# Fitting a nanobody to nicotinamide-nucleotide adenylyltransferase

How does a binder cover an oily patch that is ringed with charge? This site on nicotinamide-nucleotide adenylyltransferase presents aromatic and aliphatic side chains among several lysines, spread over helices and loops. Burying nonpolar surface is generally favorable, but stripping water from a charged group is costly unless a partner takes its place.

Target sequence: MKGLYWGRFNPPHKGHIKLVKKILSEINSLIIAVGSARHKNTKRDPFDGKERAKMLKAYLKEEGFDMKKIKIVPVPNGKSMYSSVKNVFRLCPKFDVMYADKETIIKLVNKKVEIRKIKRTGKISSTKIRDAIAKDNKWENLTGKSTAKIIRKLNGIERIKESYGK

Starting nanobody: QVQLQESGGGLVQAGGSLRLSCAASGSDFFIPYAGWYRQAPGKQRELVAAIYWNDRTKYANSVKGRFTISRDNAANTVYLQMNSLKPEDTAVYYCNVYALLPDNKSYDYWGQGTQVTVSS

Structure prediction before any mutation:
């Protein structure tokens, strides 16, 4: 059974890794769709989909995941939920089950695509990481070492502060 | 809007073969599911075969091993290959698709039906 996990990962964090571990305990392989792939240099989306996919790949390797079981696919957002869903189906490899947390996605594809609703748990979010970076607060313990390294290599601290300071 | 065009029905002797086609057309849509249903006189409409967007298939027990559903995504067409036909396969066959449209809603569309008659 192949699953699809659709998220923004901007940046990836420990909560994402915990959920990927849970998903892979239920299924054999996973496609991770990195949404909003064309967006960058904004407060909500400081990094583009390629940058986020690189962070996520490195982070999953750091955590010891079997990378043969994981494929990471940047997926551009559409202007509507329909076009965003269509992009996932057109750009991603075939999958058997979608892991999603938005009710609008679930309602749109409901009876013909198996969906497992993601339970959001824990206190970590990408917004908390971005906020902490912008305020010069401690943030590296919320994510992996390889994610933090890539953020610094991309000049990500300054990119995030600039998007908040404007 | 989705419009369905069915073809390939007709009269065939028992043991023969037919291939049904269902072509979907319209402006902008996505089809995660298509199926073939049939209705014989005096009976309820029943599922014959279904194909999902990931190419998983489902068959009625009465047609397993004899019928094959397939799709051509470039042509937006679904096929039903019917081999080793029996008189009890005589029915009107209906194409059904489940489509997602730009209004963020999903809809069921049905073809008009094509007659399949299997003579002994």

Every structure and binding outcome here is a computer prediction, with nothing measured at the bench. Each variant is made from, and compared with, the parent sequence, meaning the best design so far. Mutations are always in the nanobody, whose binding loops are CDR1, CDR2 and CDR3.

## Phe29Leu + Phe30Ser + Tyr52Leu + Asn54Asp

Q: What happens when CDR1 and CDR2 shed aromatic rings and gain an acid?

A: The variant is predicted to destabilize the complex greatly. In the parent sequence, Phe30 rests against target Phe89, and Asn54 hydrogen-bonds to target Asp96 and the backbone of Phe95. Serine would cover less surface, and aspartate might repel Asp96, but the model finds no reliable binding mode in which to check.

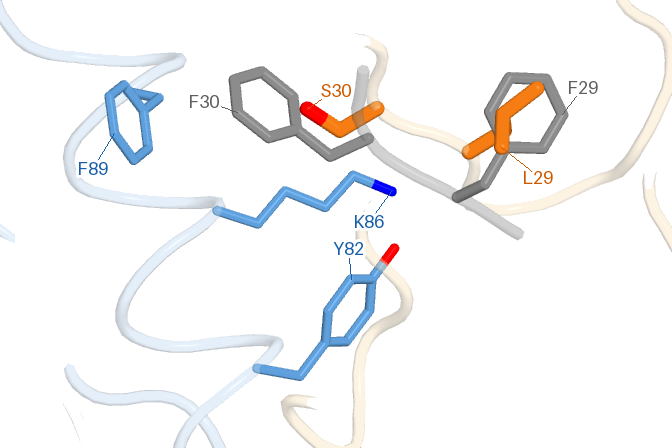
Phe30Ser + Phe29Leu overlaid on the parent pose near target Tyr82, Lys86 and Phe89, with old side chains gray, new ones orange and target residues blue. Dashes in these pictures mark polar contacts in a single prediction; the discussion ignores those that don't recur across predictions.

## Phe30Leu + Asn54Tyr

Q: How about removing a ring from CDR1 and adding one to CDR2?

A: Strong destabilization is predicted, and the nanobody's placement becomes uncertain. Leucine lacks the flat face that Phe30 offers target Phe89, while tyrosine probably cannot reproduce the short reach of Asn54 to the target backbone. Either change could be responsible.

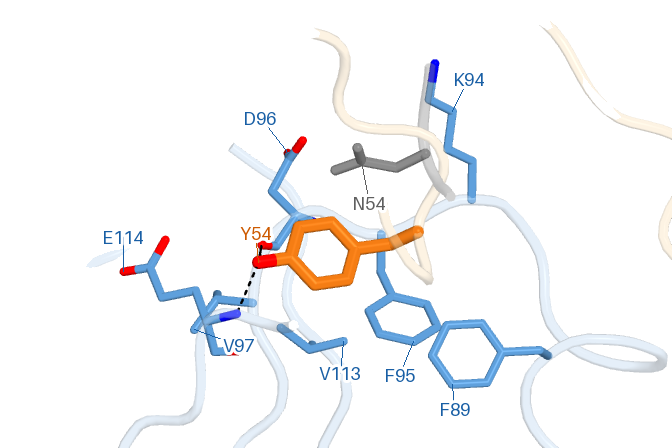
Asn54Tyr beside target Lys94, Phe95 and Asp96.

## Asp28Asn + Tyr98Thr + Leu101Asp + Ser106Glu

Q: What if negative charge moves from CDR1 to CDR3, which also loses a ring?

A: This is predicted to destabilize the complex severely. Asp28 normally forms a salt bridge with target Lys86, which neutral asparagine cannot do, and Tyr98 lies against target Lys112. The new acids might also sit poorly beside target Tyr82 and Leu108, though no dependable structure emerges.

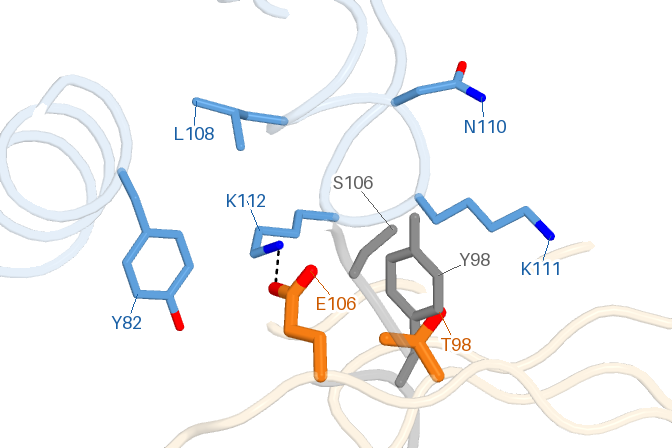
Tyr98Thr + Ser106Glu near target Leu108, Asn110 and Lys112.

## Tyr33Ala + Leu100Met

Q: What comes of a smaller side chain in CDR1 and a more flexible one in CDR3?

A: The pair is predicted to stabilize the complex, and both mutations join the parent sequence. Ala33 still touches target Lys112, as tyrosine does. Met100 keeps leucine's contacts with target Tyr82 and Leu108 and adds Val85, suggesting that an unbranched chain reaches further into the helical patch. Nearby, binder Tyr98 picks up target Val109 and Asn110, and binder Ser106 hydrogen-bonds to the backbone of target Leu108. The credit cannot be divided between the mutations.

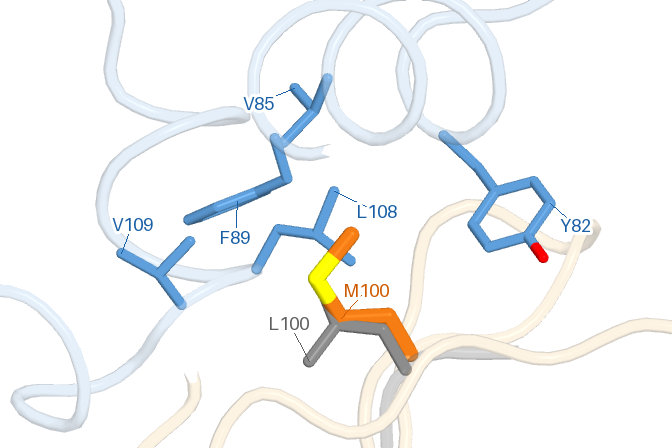
Leu100Met among target Tyr82, Val85 and Leu108.

## Pro32Leu + Tyr52Ile + Asp55Ile

Q: How do branched hydrophobic residues fare in CDR1 and CDR2?

A: Together they are predicted to destabilize the complex. Position 32 shifts from target Lys112 to Phe89, Val109 and Val113, while position 52 stays against Lys112. Ile55 touches target Lys94 and Phe95 but forfeits aspartate's salt bridge to Lys94. Binder Asn54 and Tyr98 also lose hydrogen bonds to the target backbone, so the polar losses may outweigh the added packing.

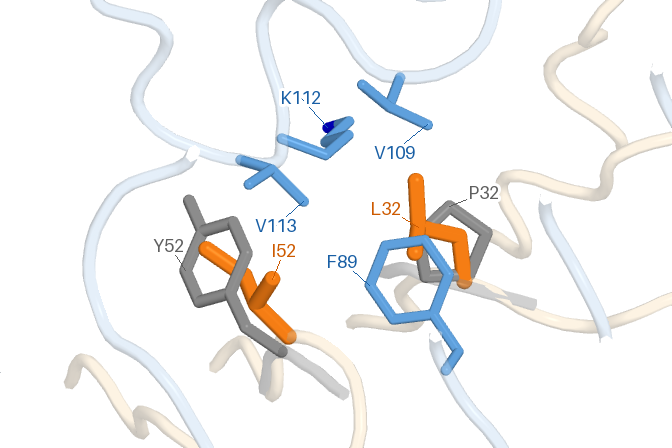
Pro32Leu + Tyr52Ile with target Phe89, Val109, Lys112 and Val113.

## Phe30Met + Arg56Ser + Pro102Ser

Q: What does one mutation in each loop do?

A: The prediction is a large destabilization, with no settled pose. In the parent sequence, Phe30 meets target Lys86 and Phe89, Arg56 pairs with target Asp96, and Pro102 leans on target Tyr82. Serine supplies neither arginine's charge nor proline's rigidity, and methionine may be a poor substitute for a ring.

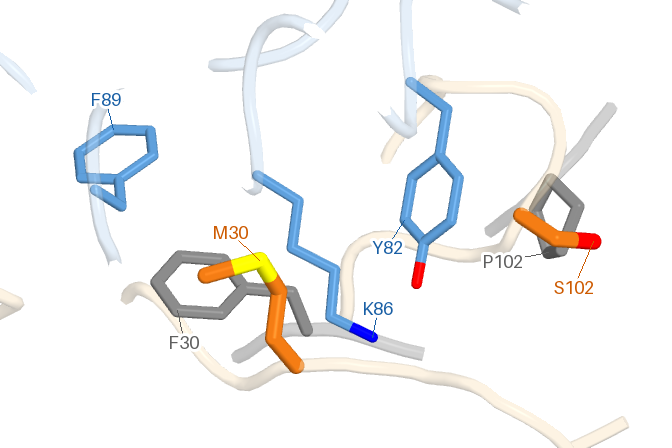
Phe30Met + Pro102Ser superimposed on the parent pose, beside target Tyr82, Lys86 and Phe89.

## Trp53Gly + Asp55Glu + Tyr98Gln + Leu101Asp

Q: What if CDR2 and CDR3 become less aromatic and more polar?

A: The complex is predicted to be sharply destabilized. Trp53 spans target Phe89, Lys94, Phe95 and Val113, so glycine would probably leave a sizeable gap. Glutamine also removes the Tyr98 ring from target Val109, Asn110 and Lys112. The variant's own contacts are too uncertain to read.

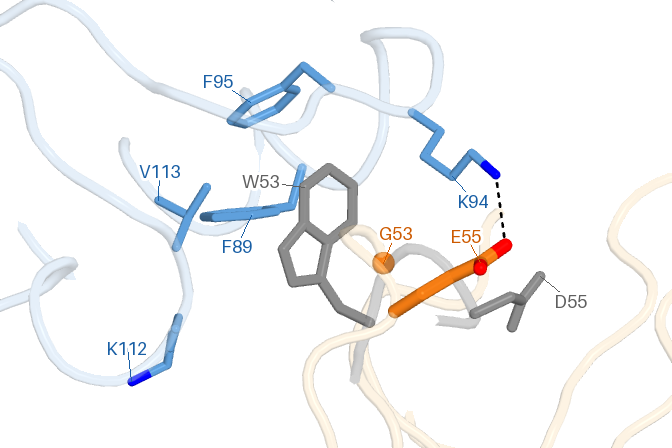
Trp53Gly + Asp55Glu near target Phe89, Lys94 and Phe95.

## Pro32Trp + Met100Ile + Pro102Ile + Asn104Leu

Q: How does extra hydrophobic bulk in CDR1 and CDR3 play out?

A: It is predicted to destabilize the complex heavily, leaving no trustworthy pose. Tryptophan may crowd the spot where Pro32 meets target Lys112. The isoleucines could disturb the fit of Met100 and Pro102 around target Tyr82, and leucine gives up the hydrogen bonding of Asn104 to the target backbone. None can be singled out.

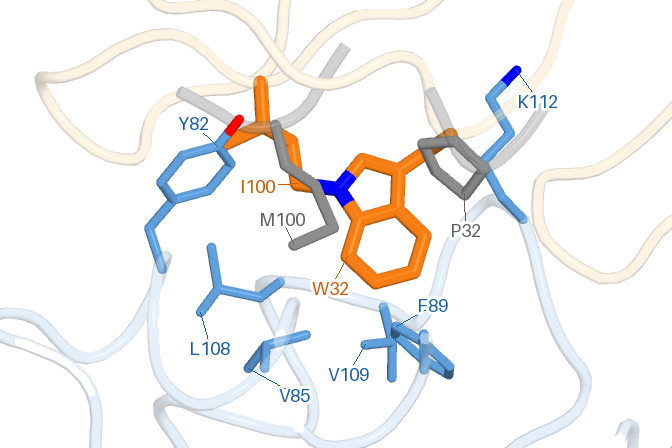
Met100Ile + Pro32Trp with target Tyr82, Val85, Phe89 and Lys112.

## Phe29Leu + Phe30Tyr

Q: What about two conservative swaps in CDR1?

A: Major destabilization is predicted, and the model cannot place the nanobody reliably. Phe29 hydrogen-bonds to target Tyr82 through backbone, so its ring may matter for loop shape. Tyr30 adds a hydroxyl that might fit poorly by target Lys86 and Phe89. The contacts alone do not explain so large an effect.

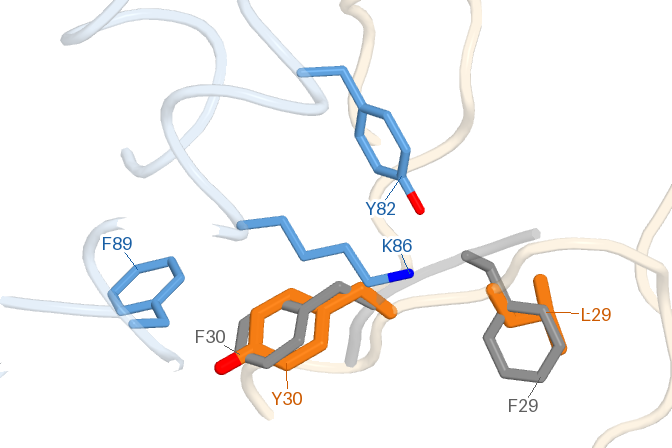
Phe30Tyr + Phe29Leu beside target Tyr82, Lys86 and Phe89.

## Asp28Phe + Pro32Arg + Pro102Tyr + Asn104Phe

Q: What follows from adding three rings and an arginine?

A: These changes are predicted to destabilize the complex greatly, and no clear arrangement results. Asp28, Pro102 and Asn104 all engage target Tyr82, where three rings might compete for room. The salt bridge to target Lys86 is no longer possible, and Arg32 would bring positive charge toward target Lys112.

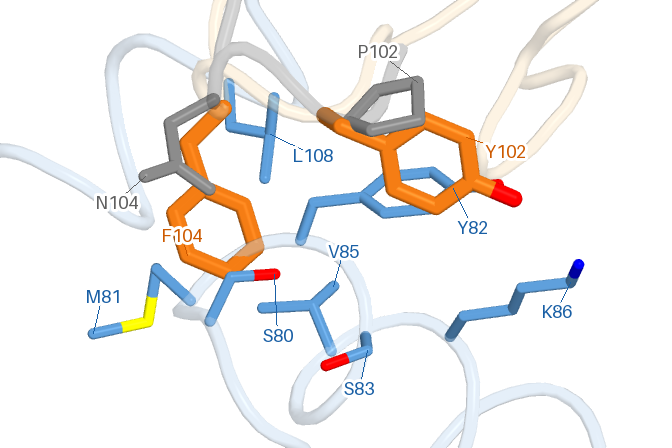
Asn104Phe + Pro102Tyr laid over the parent pose, near target Met81, Tyr82 and Val85.

## Phe29Leu + Phe30Leu + Tyr52Phe + Lys105Glu

Q: How do paired CDR1 leucines combine with a lost hydroxyl and a charge reversal?

A: The predicted complex is strongly destabilized, its geometry unresolved. Tyr52 contacts target Lys112 in the parent sequence, while Lys105 only grazes target Leu108. Suspicion falls on the CDR1 rings near target Tyr82 and Phe89, since earlier variants replacing both also fare badly.

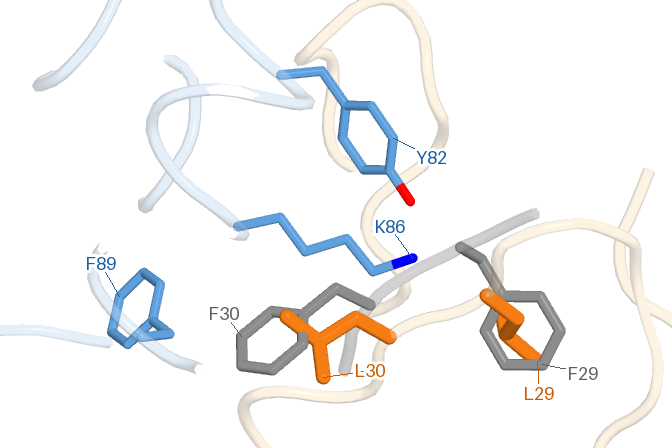
Phe30Leu + Phe29Leu placed on the parent pose, with target Tyr82, Lys86 and Phe89.

## Pro32Leu + Leu101Ile + Asn104Leu

Q: What do medium-sized aliphatic residues do in CDR1 and CDR3?

A: They are predicted to stabilize the complex, and all three are carried forward. Leu32 retains proline's contact with target Lys112 and extends to Phe89 and Val109. Leu104 trades hydrogen bonds to the backbone of target Met81 and Tyr82 for packing against those residues and Leu108. Ile101, like leucine, merely brushes Tyr82.

Better coverage of the nonpolar patch is the likely reason. Pro32Leu and Asn104Leu each appear in an earlier destabilizing variant, a reminder that a group's result is no verdict on each member.

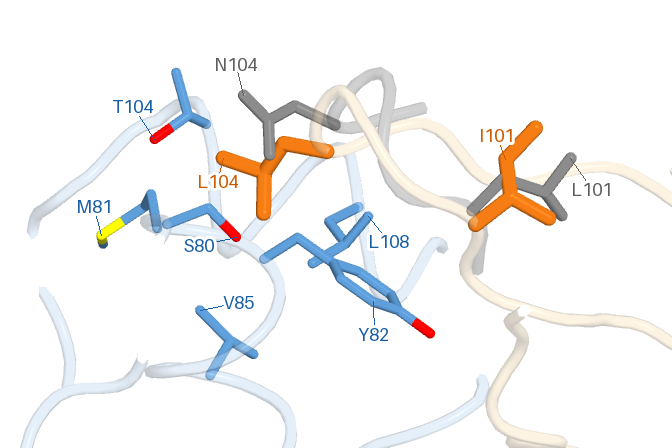
Asn104Leu + Leu101Ile near target Met81, Tyr82 and Leu108.

## Asn54Tyr + Tyr98Trp + Ile101Tyr + Pro102Val

Q: What if CDR2 and CDR3 take on larger aromatics and lose a proline?

A: A steep loss of stability is predicted, without a credible pose. Asn54 and Tyr98 hydrogen-bond to the target backbone at Phe95 and Leu108, respectively, and bigger residues may not fit there. Valine could also loosen the turn that holds Pro102 against target Tyr82.

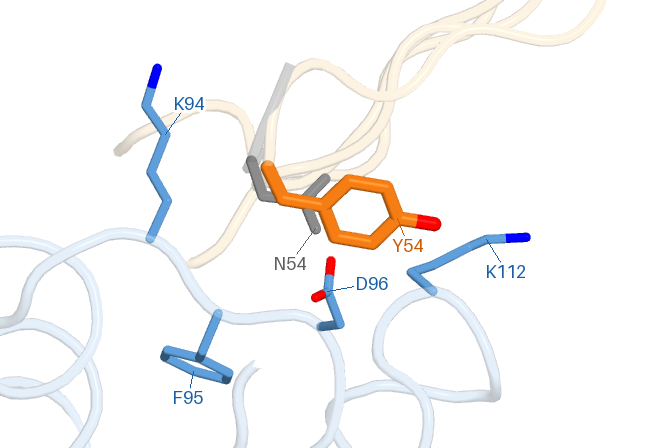
Asn54Tyr overlaid on the parent pose, by target Lys94, Phe95 and Asp96.

## Leu32Phe + Trp53Glu + Asn54His

Q: How does a new CDR1 ring pair with a more polar CDR2?

A: The combination is predicted to destabilize the complex severely. Leu32 and Trp53 both contact target Phe89. Glutamate might attract the neighboring lysines, but it cannot replace tryptophan's broad nonpolar face, and histidine may miss the bond from Asn54 to the target backbone. With no reliable structure, this remains inference.

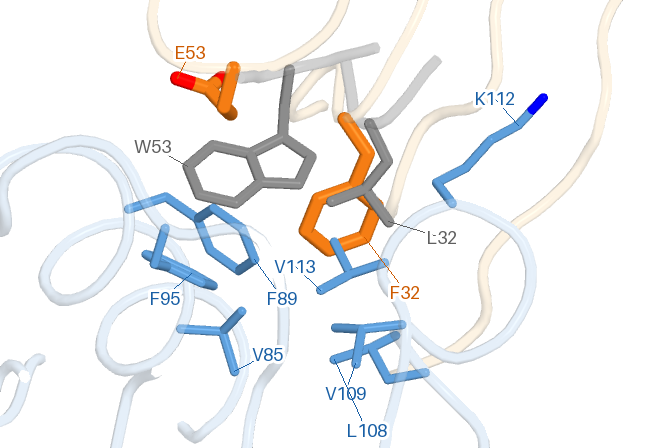
Leu32Phe + Trp53Glu among target Phe89, Phe95, Val109 and Val113.

## Trp53Met + Asp55Thr

Q: What happens with methionine and threonine in CDR2?

A: The model predicts a large destabilization and settles on no pose. Methionine is hydrophobic but probably too slender to cover target Phe89, Phe95 and Val113 as Trp53 does. Threonine also removes the charge that pairs Asp55 with target Lys94, so the blame may be shared.

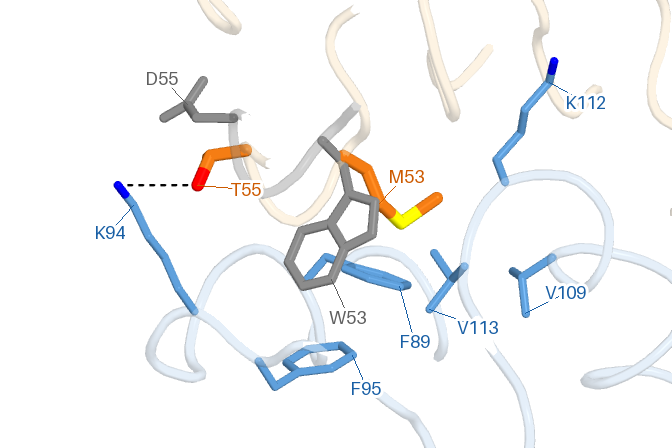
Trp53Met + Asp55Thr beside target Phe89, Lys94 and Phe95.

## Phe30Leu + Ile101Leu

Q: What if leucine enters position 30 and returns to 101?

A: This is predicted to destabilize the complex. Leu30 keeps phenylalanine's contacts with target Lys86 and Phe89 and adds a backbone hydrogen bond to Tyr82, while position 101 stays peripheral. However, binder Leu32 slips from target Val109 and Lys112 to Val113, and binder Tyr98 moves its hydrogen bond from target Leu108 to Lys111. The Phe30 ring may help seat its neighbors.

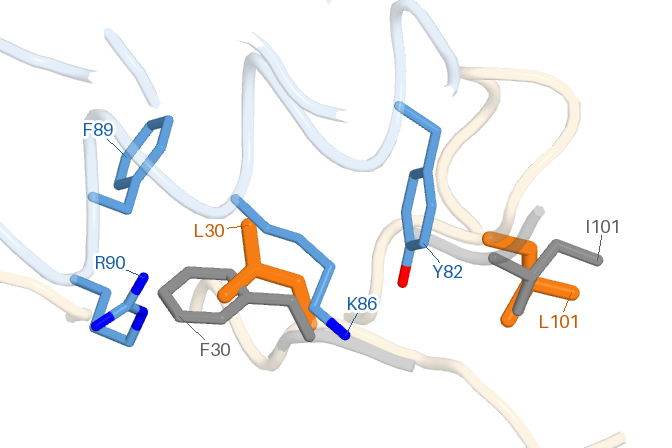
Phe30Leu + Ile101Leu with target Tyr82, Lys86, Phe89 and Arg90.

## Leu32Val + Asp55Asn + Asp103Thr

Q: What is the effect of shortening a leucine and neutralizing two acids?

A: Destabilization is predicted. Val32 still reaches target Lys112 but falls short of Phe89 and Val109, and Asn55 loses the salt bridge to target Lys94. Both losses plausibly matter more than the change at Asp103, which only skims target Tyr82.

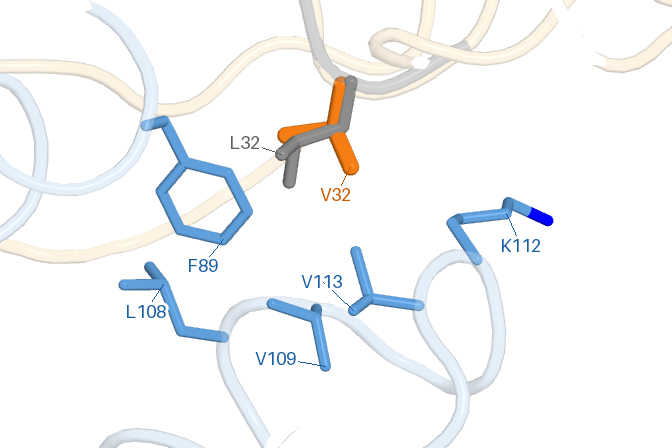
Leu32Val near target Phe89, Val109 and Lys112.

## Ile31Pro + Tyr52Lys + Asp103Ala + Tyr107Glu

Q: What do a new proline and redistributed charges bring?

A: They are predicted to stabilize the complex, and this variant becomes the parent sequence. Where Tyr52 rests against target Lys112, Lys52 hydrogen-bonds to that residue's backbone, whose carbonyl suits an ammonium group. Pro31, Ala103 and Glu107 make no lasting target contact, though they may influence loop shape or electrostatics. Binder Met100 gains target Phe89, and binder Tyr98 gains target Lys111 but loses Leu108 and Asn110. This mixed picture only partly explains the improvement.

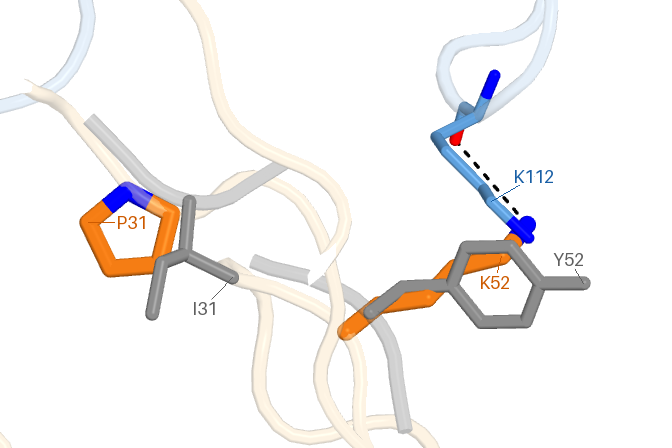
Tyr52Lys + Ile31Pro with target Lys112.

## The resulting design

The best design combines Ile31Pro + Pro32Leu + Tyr33Ala + Tyr52Lys + Leu100Met + Leu101Ile + Asp103Ala + Asn104Leu + Tyr107Glu. Its complex is predicted to be far more stable than that of the starting nanobody, and the model is confident of the interface.

Final sequence: QVQLQESGGGLVQAGGSLRLSCAASGSDFFPLAAGWYRQAPGKQRELVAAIKWNDRTKYANSVKGRFTISRDNAANTVYLQMNSLKPEDTAVYYCNVYAMIPALKSEDYWGQGTQVTVSS

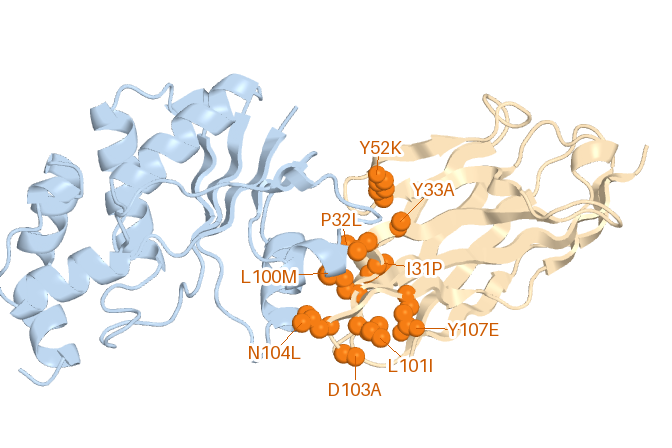
The final complex, with the target pale blue, the nanobody pale orange and side chains that differ from the start as orange spheres.

## What this target wants from a binder

The predictions favor medium-sized nonpolar side chains over the target's helices: Leu32 against target Phe89 and Val109, Met100 across target Tyr82, Val85, Phe89 and Leu108, and Leu104 against target Met81 and Tyr82. They also favor keeping binder Phe30 and Trp53 around target Phe89, Tyr98 along target Lys111 and Lys112, and Phe29 and Pro102 by target Tyr82. Every variant replacing one of these rings fares worse, although always with other mutations present.

Around that core, the modelled interface uses well-placed polar partners. Binder Asp28, Arg56 and Asp108 pair with target Lys86, Asp96 and Lys111, respectively, while binder Lys52, Asn54 and Ser106 hydrogen-bond to the target backbone. Binder Asp55 also seems worth keeping, though its salt bridge is not among the final contacts.

The predictions argue against shrinking the aromatic anchors, giving up salt bridges, or adding large rings at binder positions 32, 54 and 102. Extra hydrophobic surface appears to help when it fits the space available and leaves most of the polar rim intact.